Engineer: This site on a DUF2188 domain-containing protein mixes charged side chains, exposed backbone and hydrophobic patches, so an antibody must bury nonpolar surface without stranding polar groups.

The target is: MTEESYVYGVYSIHVRPIELEGSRWDAEYEIRQQDKPVQRWTTVGGDTGFAQAVDAIESARQQAQADIERGAGVPKPRAFP

The starting Fv, numbered sequentially along each chain, is: VH: QVQLVQSGAEVKKPGSSVKVSCKASGGSLNIYGVSWVRQAPGQGLEWMGWINSDFDLTNYAQKFQGRVIITADESSNTAYMELNSLKSEDTAVYYCAKSLDYGGKPSIPFGNIDFDIWGQGTMVTVSS VL: DIVLTQTPLSLPVSLGDQASISCRSSQSLQAIKDISFLHWYLQKPGQSPKLLIYKASNRDSGVPDRFSGSGSGTDFTLKISRVEAEDLGVYFCSQAVNIDSITFGAGTKLELK

Backbone model:
């Protein structure tokens, strides 16, 4: 199982699958800019996971893109209340 | 509120070194993603480098590469900037700065490094 | 390095005036879509800089709505619709597209006539 990468603007999204019990899958992603990490590896999460690794990978890529849009977009979150 | 508190002013001789501290306080703030920026008298702002302690990664501006060392001590919630081989043109106010963290867990913002928290600055004077 | 050129370097005003400050970049600051990593700071006399506008057009928390930012790519503007005494100081733009070399404009001093 290999790490996959995707380009989104000035960022690259790096995704790797995580095998769970019962032939279930999760995934985690890291976001980089100029090949330096700007968001640490983050699991997509969820109690049940996915039946197929490819679906977990796609979910992680979509979440990473949403995180980029939230971080690059507005309003930016402040600390928790 | 969240604060970055820096060590006091220093007077140094050419050829010596200085180490400025930057302590984060105000709740659970961590020092992830701290930058150092300096301002010579009557001059603009000059970025020196940043540290991302989550990745044990430092990144230095080219003009300071080899003279600056940026470190962090997470147990004391303090970042440090050491500048070696001081020259008179290093006379400046040195600031630490960071973006606020997203969503509770400390992290560097997604490459849009906007400094919404600054320390009070530390004057370093280099003179014979 | 990405060079940011601010104009004017000094901007004398009367209270209540509209003020406009330009920041021009030697390279595009576009990050994704139409979002640019261009930020504006105000440094009041004797104080640390404070963030005003992030990503070209977004006011930071607590910044009055008389401040507005606009522009994309290489050409950016900060406007103050009605200058107040607390607005006096030096305004800096900065870019974070090149995270190996974050750079600032030279600053624009907003001062009373």
């Amino acid at each position: 199982m290999t790490e996959e990468s995707y380009v989104y603007g000035v960022y690259s999204i790096h995704v790797r699958p995580i095998e769970l019990e019962g032939s279930r899958w999760d995934a985690e992603y890291e976001i980089r800019q100029q090949d330096k990490p700007v968001q640490r590896w983050t699991t997509v999460g969820g109690d049940t996971g996915f039946a197929q690794a490819v679906d977990a990978i796609e979910s992680a890529r979509q979440q990473a893109q949403a995180d980029i849009e939230r971080g690059a977009g507005v309003p930016k979150p402040r600390a928790f209340p | 509120q969240v604060q970055l508190v820096q060590s006091g002013a220093e007077v140094k001789k050419p050829g010596s070194s200085v180490k400025v501290s930057c302590k984060a306080s105000g709740g659970s703030l961590n020092i992830y993603g701290v930058s150092w920026v300096r301002q010579a008298p009557g001059q603009g702002l000059e970025w020196m480098g940043w540290i991302n302690s989550d990745f044990d990664l430092t990144n230095y501006a080219q003009k300071f590469q080899g003279r600056v060392i940026i470190t962090a001590d997470e147990s004391s919630n303090t970042a440090y900037m050491e500048l070696n081989s001081l020259k008179s043109e290093d006379t400046a106010v040195y600031y630490c700065a960071k973006s606020l963290d997203y969503g509770g867990k400390p992290s560097i913002p997604f490459g849009n490094i906007d400094f919404d928290i600054w320390g009070q600055g530390t004057m370093v004077t280099v003179s014979s | 390095d990405i060079v940011l050129t601010q104009t004017p370097l000094s901007l004398p005003v009367s209270l209540g005036d509209q003020a406009s400050i330009s920041c021009r970049s030697s390279q595009s600051l576009q990050a994704i879509k139409d979002i640019s990593f261009l930020h504006w700071y105000l440094q009041k006399p004797g104080q640390s800089p404070k963030l005003l506008i992030y990503k070209a057009s977004n006011r930071d928390s607590g910044v009055p709505d008389r401040f507005s930012g606009s522009g994309s790519g290489t050409d950016f503007t900060l406007k103050i619709s009605r200058v107040e005494a607390e607005d006096l100081g030096v305004y800096f733009c900065s870019q974070a597209v090149n995270i190996d070399s974050i750079t600032f404009g030279a600053g624009t001093k907003l001062e009373l006539k």

Analyst: All structures and binding changes here are computed, not measured in a lab.

Engineer: How does heavy-chain Y102F/G104Y with light-chain I99Y rank against the start, our incumbent?

Analyst: Far below it in predicted binding. Heavy-chain Tyr102 originally rests against target Lys76 and Pro77, and light-chain Ile99 against target Gln33; heavy-chain Gly104 has no stable partner. The variant cannot be placed reliably, leaving the cause open.

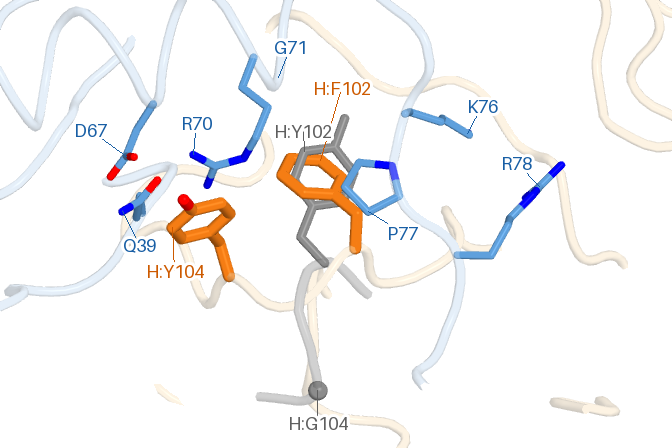
Heavy-chain Y102F/G104Y on the earlier pose, with old side chains gray, new ones orange and target residues, including Lys76 and Pro77, blue. Only one of the repeated predictions is pictured each time, with dashes for its possible hydrogen bonds; the description keeps to bonds found in a majority of the models.

Engineer: Would heavy-chain S53A/F110P/G111V disrupt binding?

Analyst: Yes, severely, the prediction says, and no dependable pose emerges. In the incumbent, heavy-chain Phe110 contacts target Tyr11, Gln39, Asp67 and Ile68, and its backbone hydrogen-bonds to Tyr11. Proline removes both the aromatic ring and the backbone NH, making it a plausible but unproven culprit.

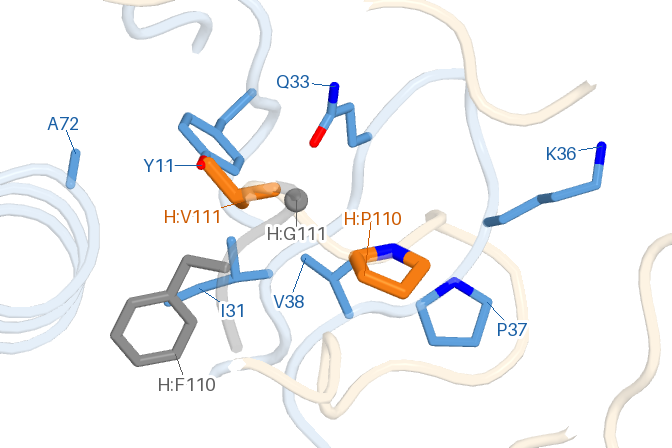
Heavy-chain F110P/G111V on the earlier pose, near target Tyr11 and Val38.

Engineer: What does heavy-chain N52S/G111S/D114E do to affinity?

Analyst: It reduces predicted affinity. Heavy-chain Asp114 forms a salt bridge with target Lys76, which the longer glutamate misses despite its identical charge. Neither serine finds a lasting contact, and heavy-chain Phe55 leaves target Arg40.

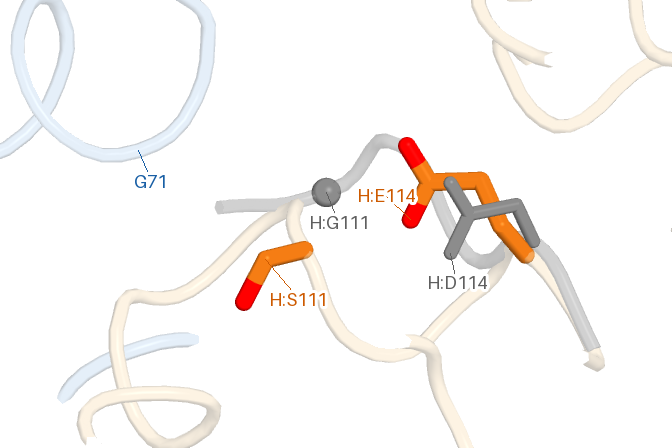
Heavy-chain G111S/D114E on the new pose, near target Gly71.

Engineer: Is heavy-chain L100F/D116H with light-chain I99V predicted to bind less well than the incumbent?

Analyst: No, comparable binding is predicted, and the incumbent stays. The heavy-chain swaps give up a faint touch on target Arg78 and a salt bridge to Lys76. In a shifted pose, light-chain Val99, still branched and nonpolar, lies against target Gln33 and Val38, perhaps compensating.

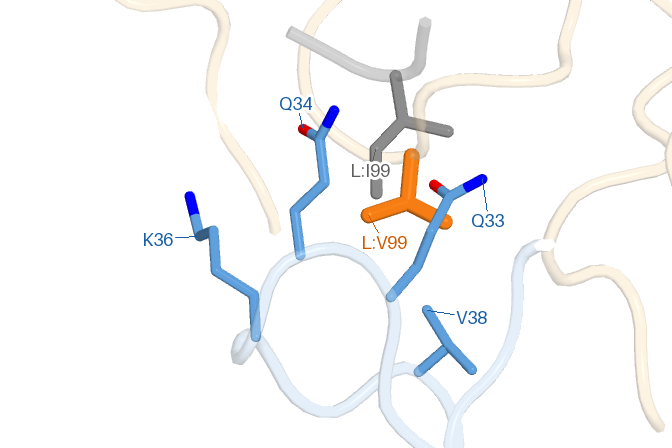
Light-chain I99V near target Gln33 and Val38.

Engineer: What's the likely effect of heavy-chain F55D with light-chain V97S?

Analyst: A loss in predicted binding. Heavy-chain Phe55 covers target Pro37, Gln39 and Arg40, which a small carboxylate may do poorly. Light-chain Val97 bonds to target Gln33 through backbone, which serine also offers. With the variant's pose uncertain, that only suggests F55D is responsible.

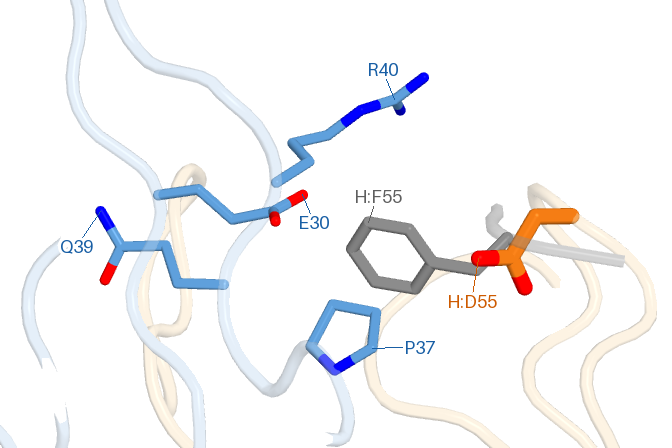
Heavy-chain F55D on the earlier pose, near target Pro37 and Arg40.

Engineer: True or false: heavy-chain I108R with light-chain F37L/K55T would cost some binding.

Analyst: False; it gains predicted binding and becomes the incumbent. Heavy-chain Ile108 grazes target Val38, whereas arginine grazes Gln39 and Asp67, possibly with some charge attraction. The smaller light-chain residues loosen their hold on target Tyr11 and Ala72, while light-chain Ala96 gains a backbone hydrogen bond to target Gln33. These contacts don't clearly explain the gain.

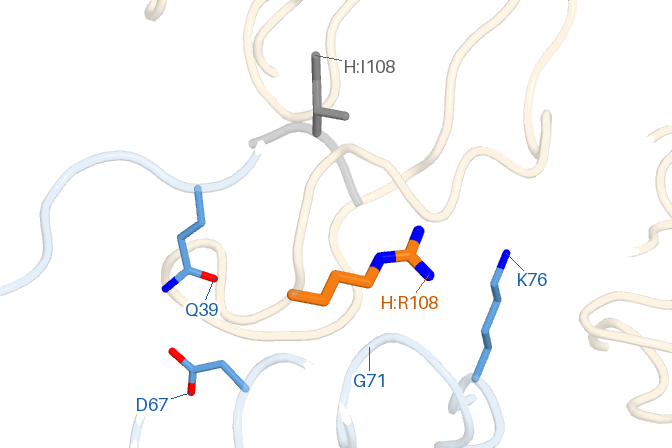
Heavy-chain I108R on the new pose, near target Gln39 and Asp67.

Engineer: Where does heavy-chain N52S/N112L with light-chain I35V rank?

Analyst: Above the incumbent in predicted binding, so all three swaps carry forward. Heavy-chain Leu112 brushes target Gly71 and Ala72, a small nonpolar surface the asparagine no longer engages. Light-chain Val35 keeps isoleucine's contact with that alanine, and heavy-chain position 52 remains unengaged. New packing by heavy-chain Asn59 and light-chain Ile99 against target Lys36 may contribute.

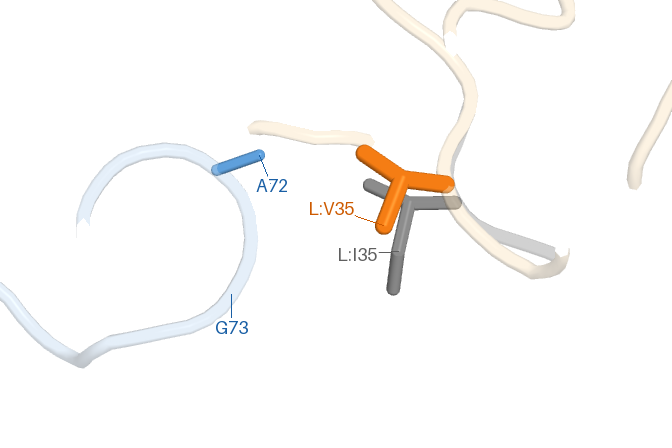
Light-chain I35V near target Ala72 and Gly73.

Engineer: Would heavy-chain L57M/K105S with light-chain A31K disrupt binding?

Analyst: Yes, modelled binding falls sharply, with no trustworthy pose. Light-chain Ala31 pairs backbone to backbone with target Val10, where a long, charged side chain might fit badly. Heavy-chain Leu57 has no firm contact to lose and Lys105 only skims target Arg70, but neither swap is cleared.

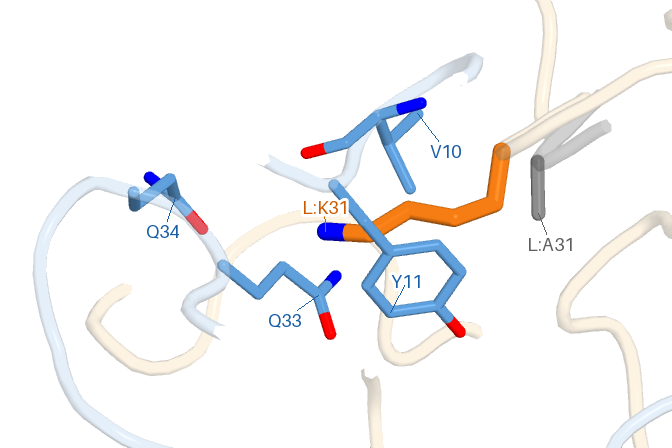
Light-chain A31K on the earlier pose, near target Val10 and Tyr11.

Engineer: What does heavy-chain Y102W with light-chain T55V/I99D do to affinity?

Analyst: It greatly reduces computed affinity. The pose moves, and heavy-chain Trp102 meets target Lys76 and Pro77 more fully than tyrosine does. However, light-chain Val55 lacks threonine's hydrogen bond to the target Ala72 backbone, and light-chain Asp99 abandons isoleucine's packing along target Gln33, Gln34 and Lys36. Those losses may outweigh the larger ring.

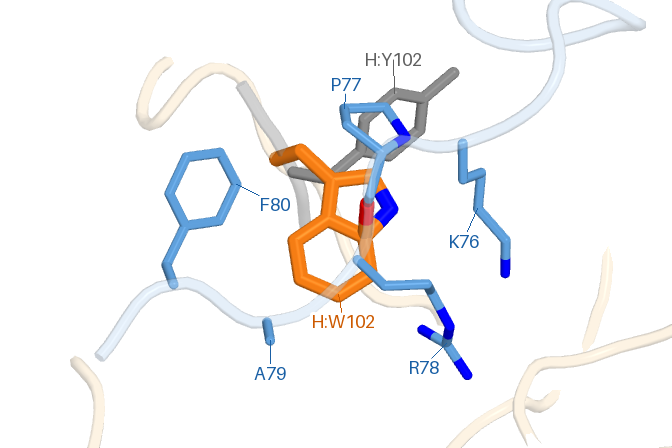
Heavy-chain Y102W on the new pose, near target Lys76 and Pro77.

Engineer: Is heavy-chain G111S/D114L expected to bind less well than the incumbent?

Analyst: No, better binding is expected, making this the incumbent. Heavy-chain Ser111 keeps glycine's backbone pairing with target Val38, while heavy-chain Leu114 surrenders the salt bridge to target Lys76. The pose shifts, adding contacts from heavy-chain Tyr102, Phe110 and Leu112 to target Gly71, Gln39 and Ala72, respectively. The earlier Glu114 variant also carries Ser111 and lacks that bridge, so the gain may come from how the loop settles in this background.

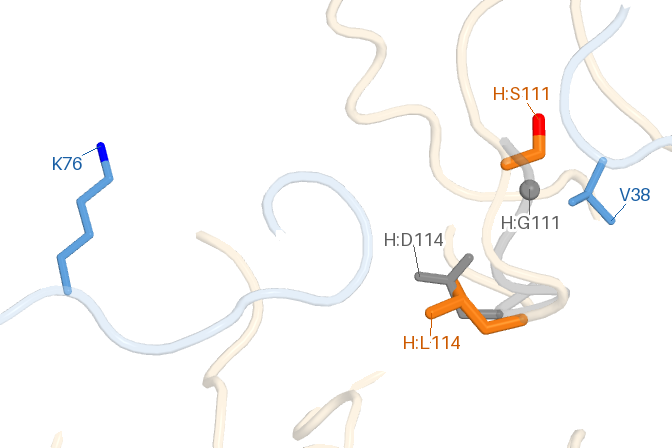
Heavy-chain G111S/D114L with target Val38 and Lys76.

Engineer: What's the likely effect of light-chain I32F/I99L?

Analyst: No real change is predicted, so neither is kept. Light-chain Phe32 retains isoleucine's contacts with target Tyr8, Tyr11, Ile68 and Glu69 and adds Ala72 and Val74. Heavy-chain Leu112 loses its packing, perhaps cancelling that. Light-chain Leu99 preserves most of isoleucine's contacts.

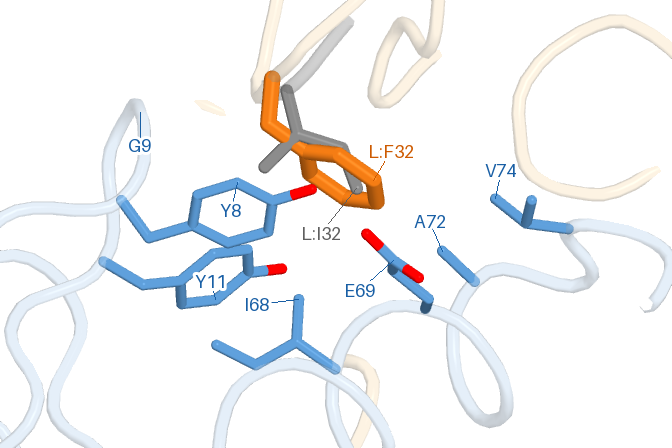
Light-chain I32F among target Tyr8, Tyr11 and Ile68.

Engineer: True or false: heavy-chain F110P with light-chain A31L would cost some binding.

Analyst: True, much predicted binding is lost. Heavy-chain Pro110 forfeits packing with target Tyr11 and Gly71 and the backbone hydrogen bond to Gln39. Light-chain Leu31 still pairs with target Val10, but the pose moves and heavy-chain Ser52 and Ser53 lose the hydrogen bonds they now make to target Arg40. Both proline variants fare badly, though neither isolates the swap.

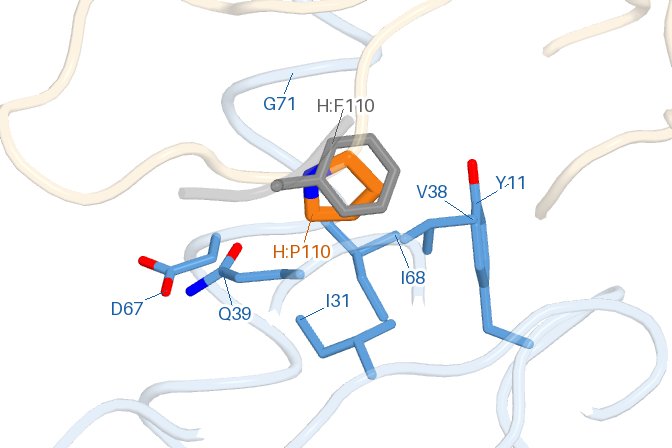
Heavy-chain F110P near target Tyr11, Gln39 and Ile68.

Engineer: How does heavy-chain K105Q/L112N with light-chain A31W rank?

Analyst: Below the incumbent in modelled binding. Light-chain Trp31 keeps the backbone pairing and reaches target Tyr11, Ile68 and Ala72. Yet heavy-chain position 105 releases target Thr42, position 112 releases target Gly71 and Ala72, and the shifted pose lacks the serine bonds to target Arg40. Extra local contact need not improve the whole interface.

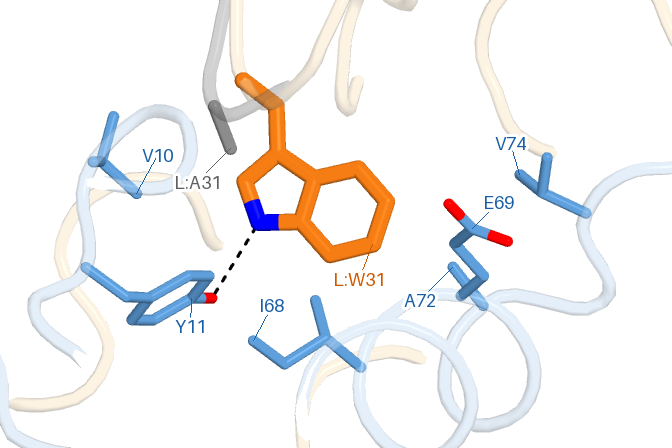
Light-chain A31W near target Val10, Tyr11 and Ala72.

Engineer: Would heavy-chain R108Y with light-chain Y54K disrupt binding?

Analyst: No, predicted binding looks undisturbed, and the incumbent stands. Heavy-chain Arg108 now lies against target Arg40; tyrosine extends that contact to Trp41 and Thr42 and adds a backbone hydrogen bond to Gln39. Light-chain Tyr54's slight touch on target Gly73 disappears, as does light-chain Asn58's hydrogen bond there, possibly an even trade.

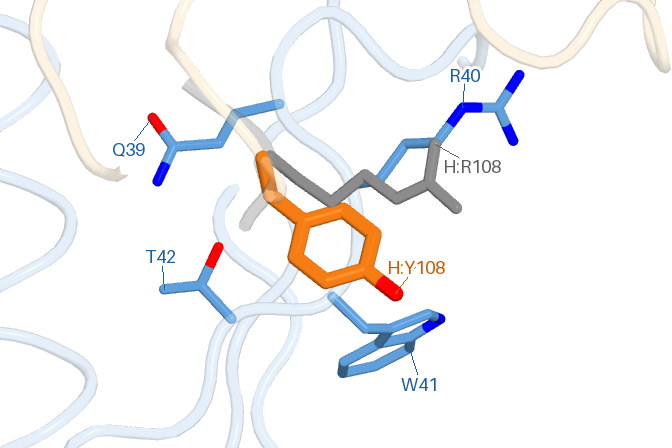
Heavy-chain R108Y beside target Arg40, Trp41 and Thr42.

Engineer: What does heavy-chain K105I with light-chain L37V/I99S do to affinity?

Analyst: It lowers expected affinity steeply. Light-chain Ser99 hydrogen-bonds to target Gln33 but lacks isoleucine's packing, and light-chain Val37 drops leucine's marginal contacts. Heavy-chain Ile105 leaves target Thr42, the pose moves, and the serine bonds to target Arg40 break. Position 99 seems to need aliphatic bulk against the carbon stems of its polar neighbours.

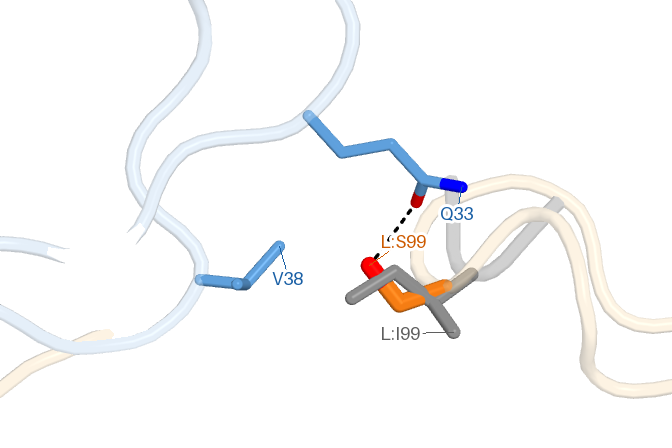
Light-chain I99S on the new pose, near target Gln33 and Val38.

Engineer: Is heavy-chain R108F with light-chain N98S/D100N predicted to bind less well than the incumbent?

Analyst: Yes, its predicted binding is far weaker. The shorter light-chain Ser98 loses a hydrogen bond to target Gln34, and neutral light-chain Asn100 loses the salt bridge to target Lys36. Heavy-chain Phe108 trades target Arg40 for Gln39 and Asp67. Tyrosine's tolerance there points toward the light-chain swaps, though phenylalanine sits differently and may share the blame.

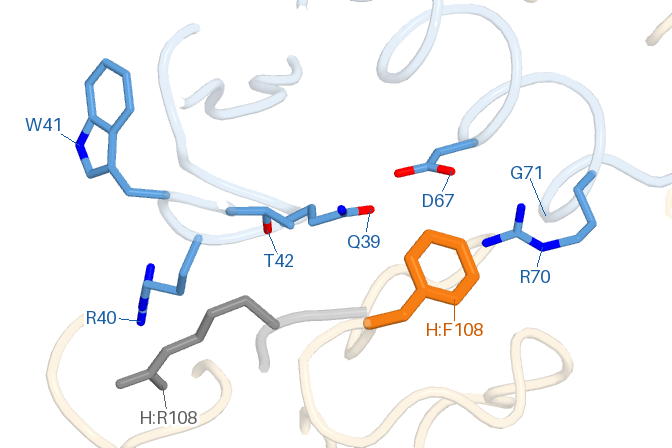
Heavy-chain R108F near target Gln39, Arg40 and Asp67.

Engineer: What's the likely effect of heavy-chain N59W with light-chain N58W?

Analyst: A loss in computed binding. Heavy-chain Trp59 keeps asparagine's contact with target Lys36, while light-chain Trp58 exchanges a hydrogen bond to the target Gly73 backbone for packing against Pro75. The serine bonds to target Arg40 also vanish, so the rings apparently cannot repay the lost polar contacts.

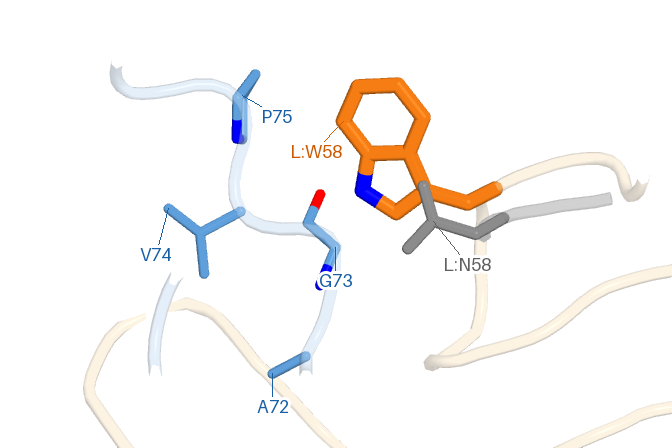
Light-chain N58W near target Gly73 and Pro75.

Engineer: Which design is best overall?

Analyst: The incumbent, carrying heavy-chain N52S/I108R/G111S/N112L/D114L and light-chain I35V/F37L/K55T. Its predicted binding is far better than the start's, with a confidently modelled interface.

Its sequence is: VH: QVQLVQSGAEVKKPGSSVKVSCKASGGSLNIYGVSWVRQAPGQGLEWMGWISSDFDLTNYAQKFQGRVIITADESSNTAYMELNSLKSEDTAVYYCAKSLDYGGKPSRPFSLILFDIWGQGTMVTVSS VL: DIVLTQTPLSLPVSLGDQASISCRSSQSLQAIKDVSLLHWYLQKPGQSPKLLIYTASNRDSGVPDRFSGSGSGTDFTLKISRVEAEDLGVYFCSQAVNIDSITFGAGTKLELK

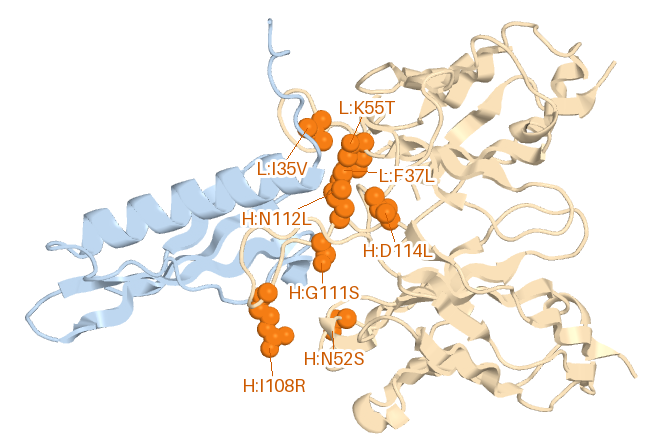
The final complex, with the target pale blue, the binder pale orange and side chains changed from the start as orange spheres.

Engineer: What does this target want from a binder?

Analyst: The swaps come in groups, so individual preferences are inferences. The predictions favor a hydrophobic centre: aromatic heavy-chain Phe110 and a sizeable nonpolar light-chain residue 32 against target Tyr11 and Ile68, with heavy-chain Leu112 and light-chain Val35 at target Ala72. They favor small light-chain Ala31 and heavy-chain Ser111, pairing with the backbones of target Val10 and Val38.

Around that, they favor a branched aliphatic residue at light-chain 99, flanked by Asn98 and acidic Asp100 for target Gln34 and Lys36, and heavy-chain Ser52, Ser53 and Asp56 around target Arg40. Salt bridges to target Lys76 appear dispensable. They disfavor variants with proline at heavy-chain 110, larger residues at light-chain 31, aspartate, serine or tyrosine at light-chain 99, or bulk gained at the expense of the hydrogen bonds to target Arg40.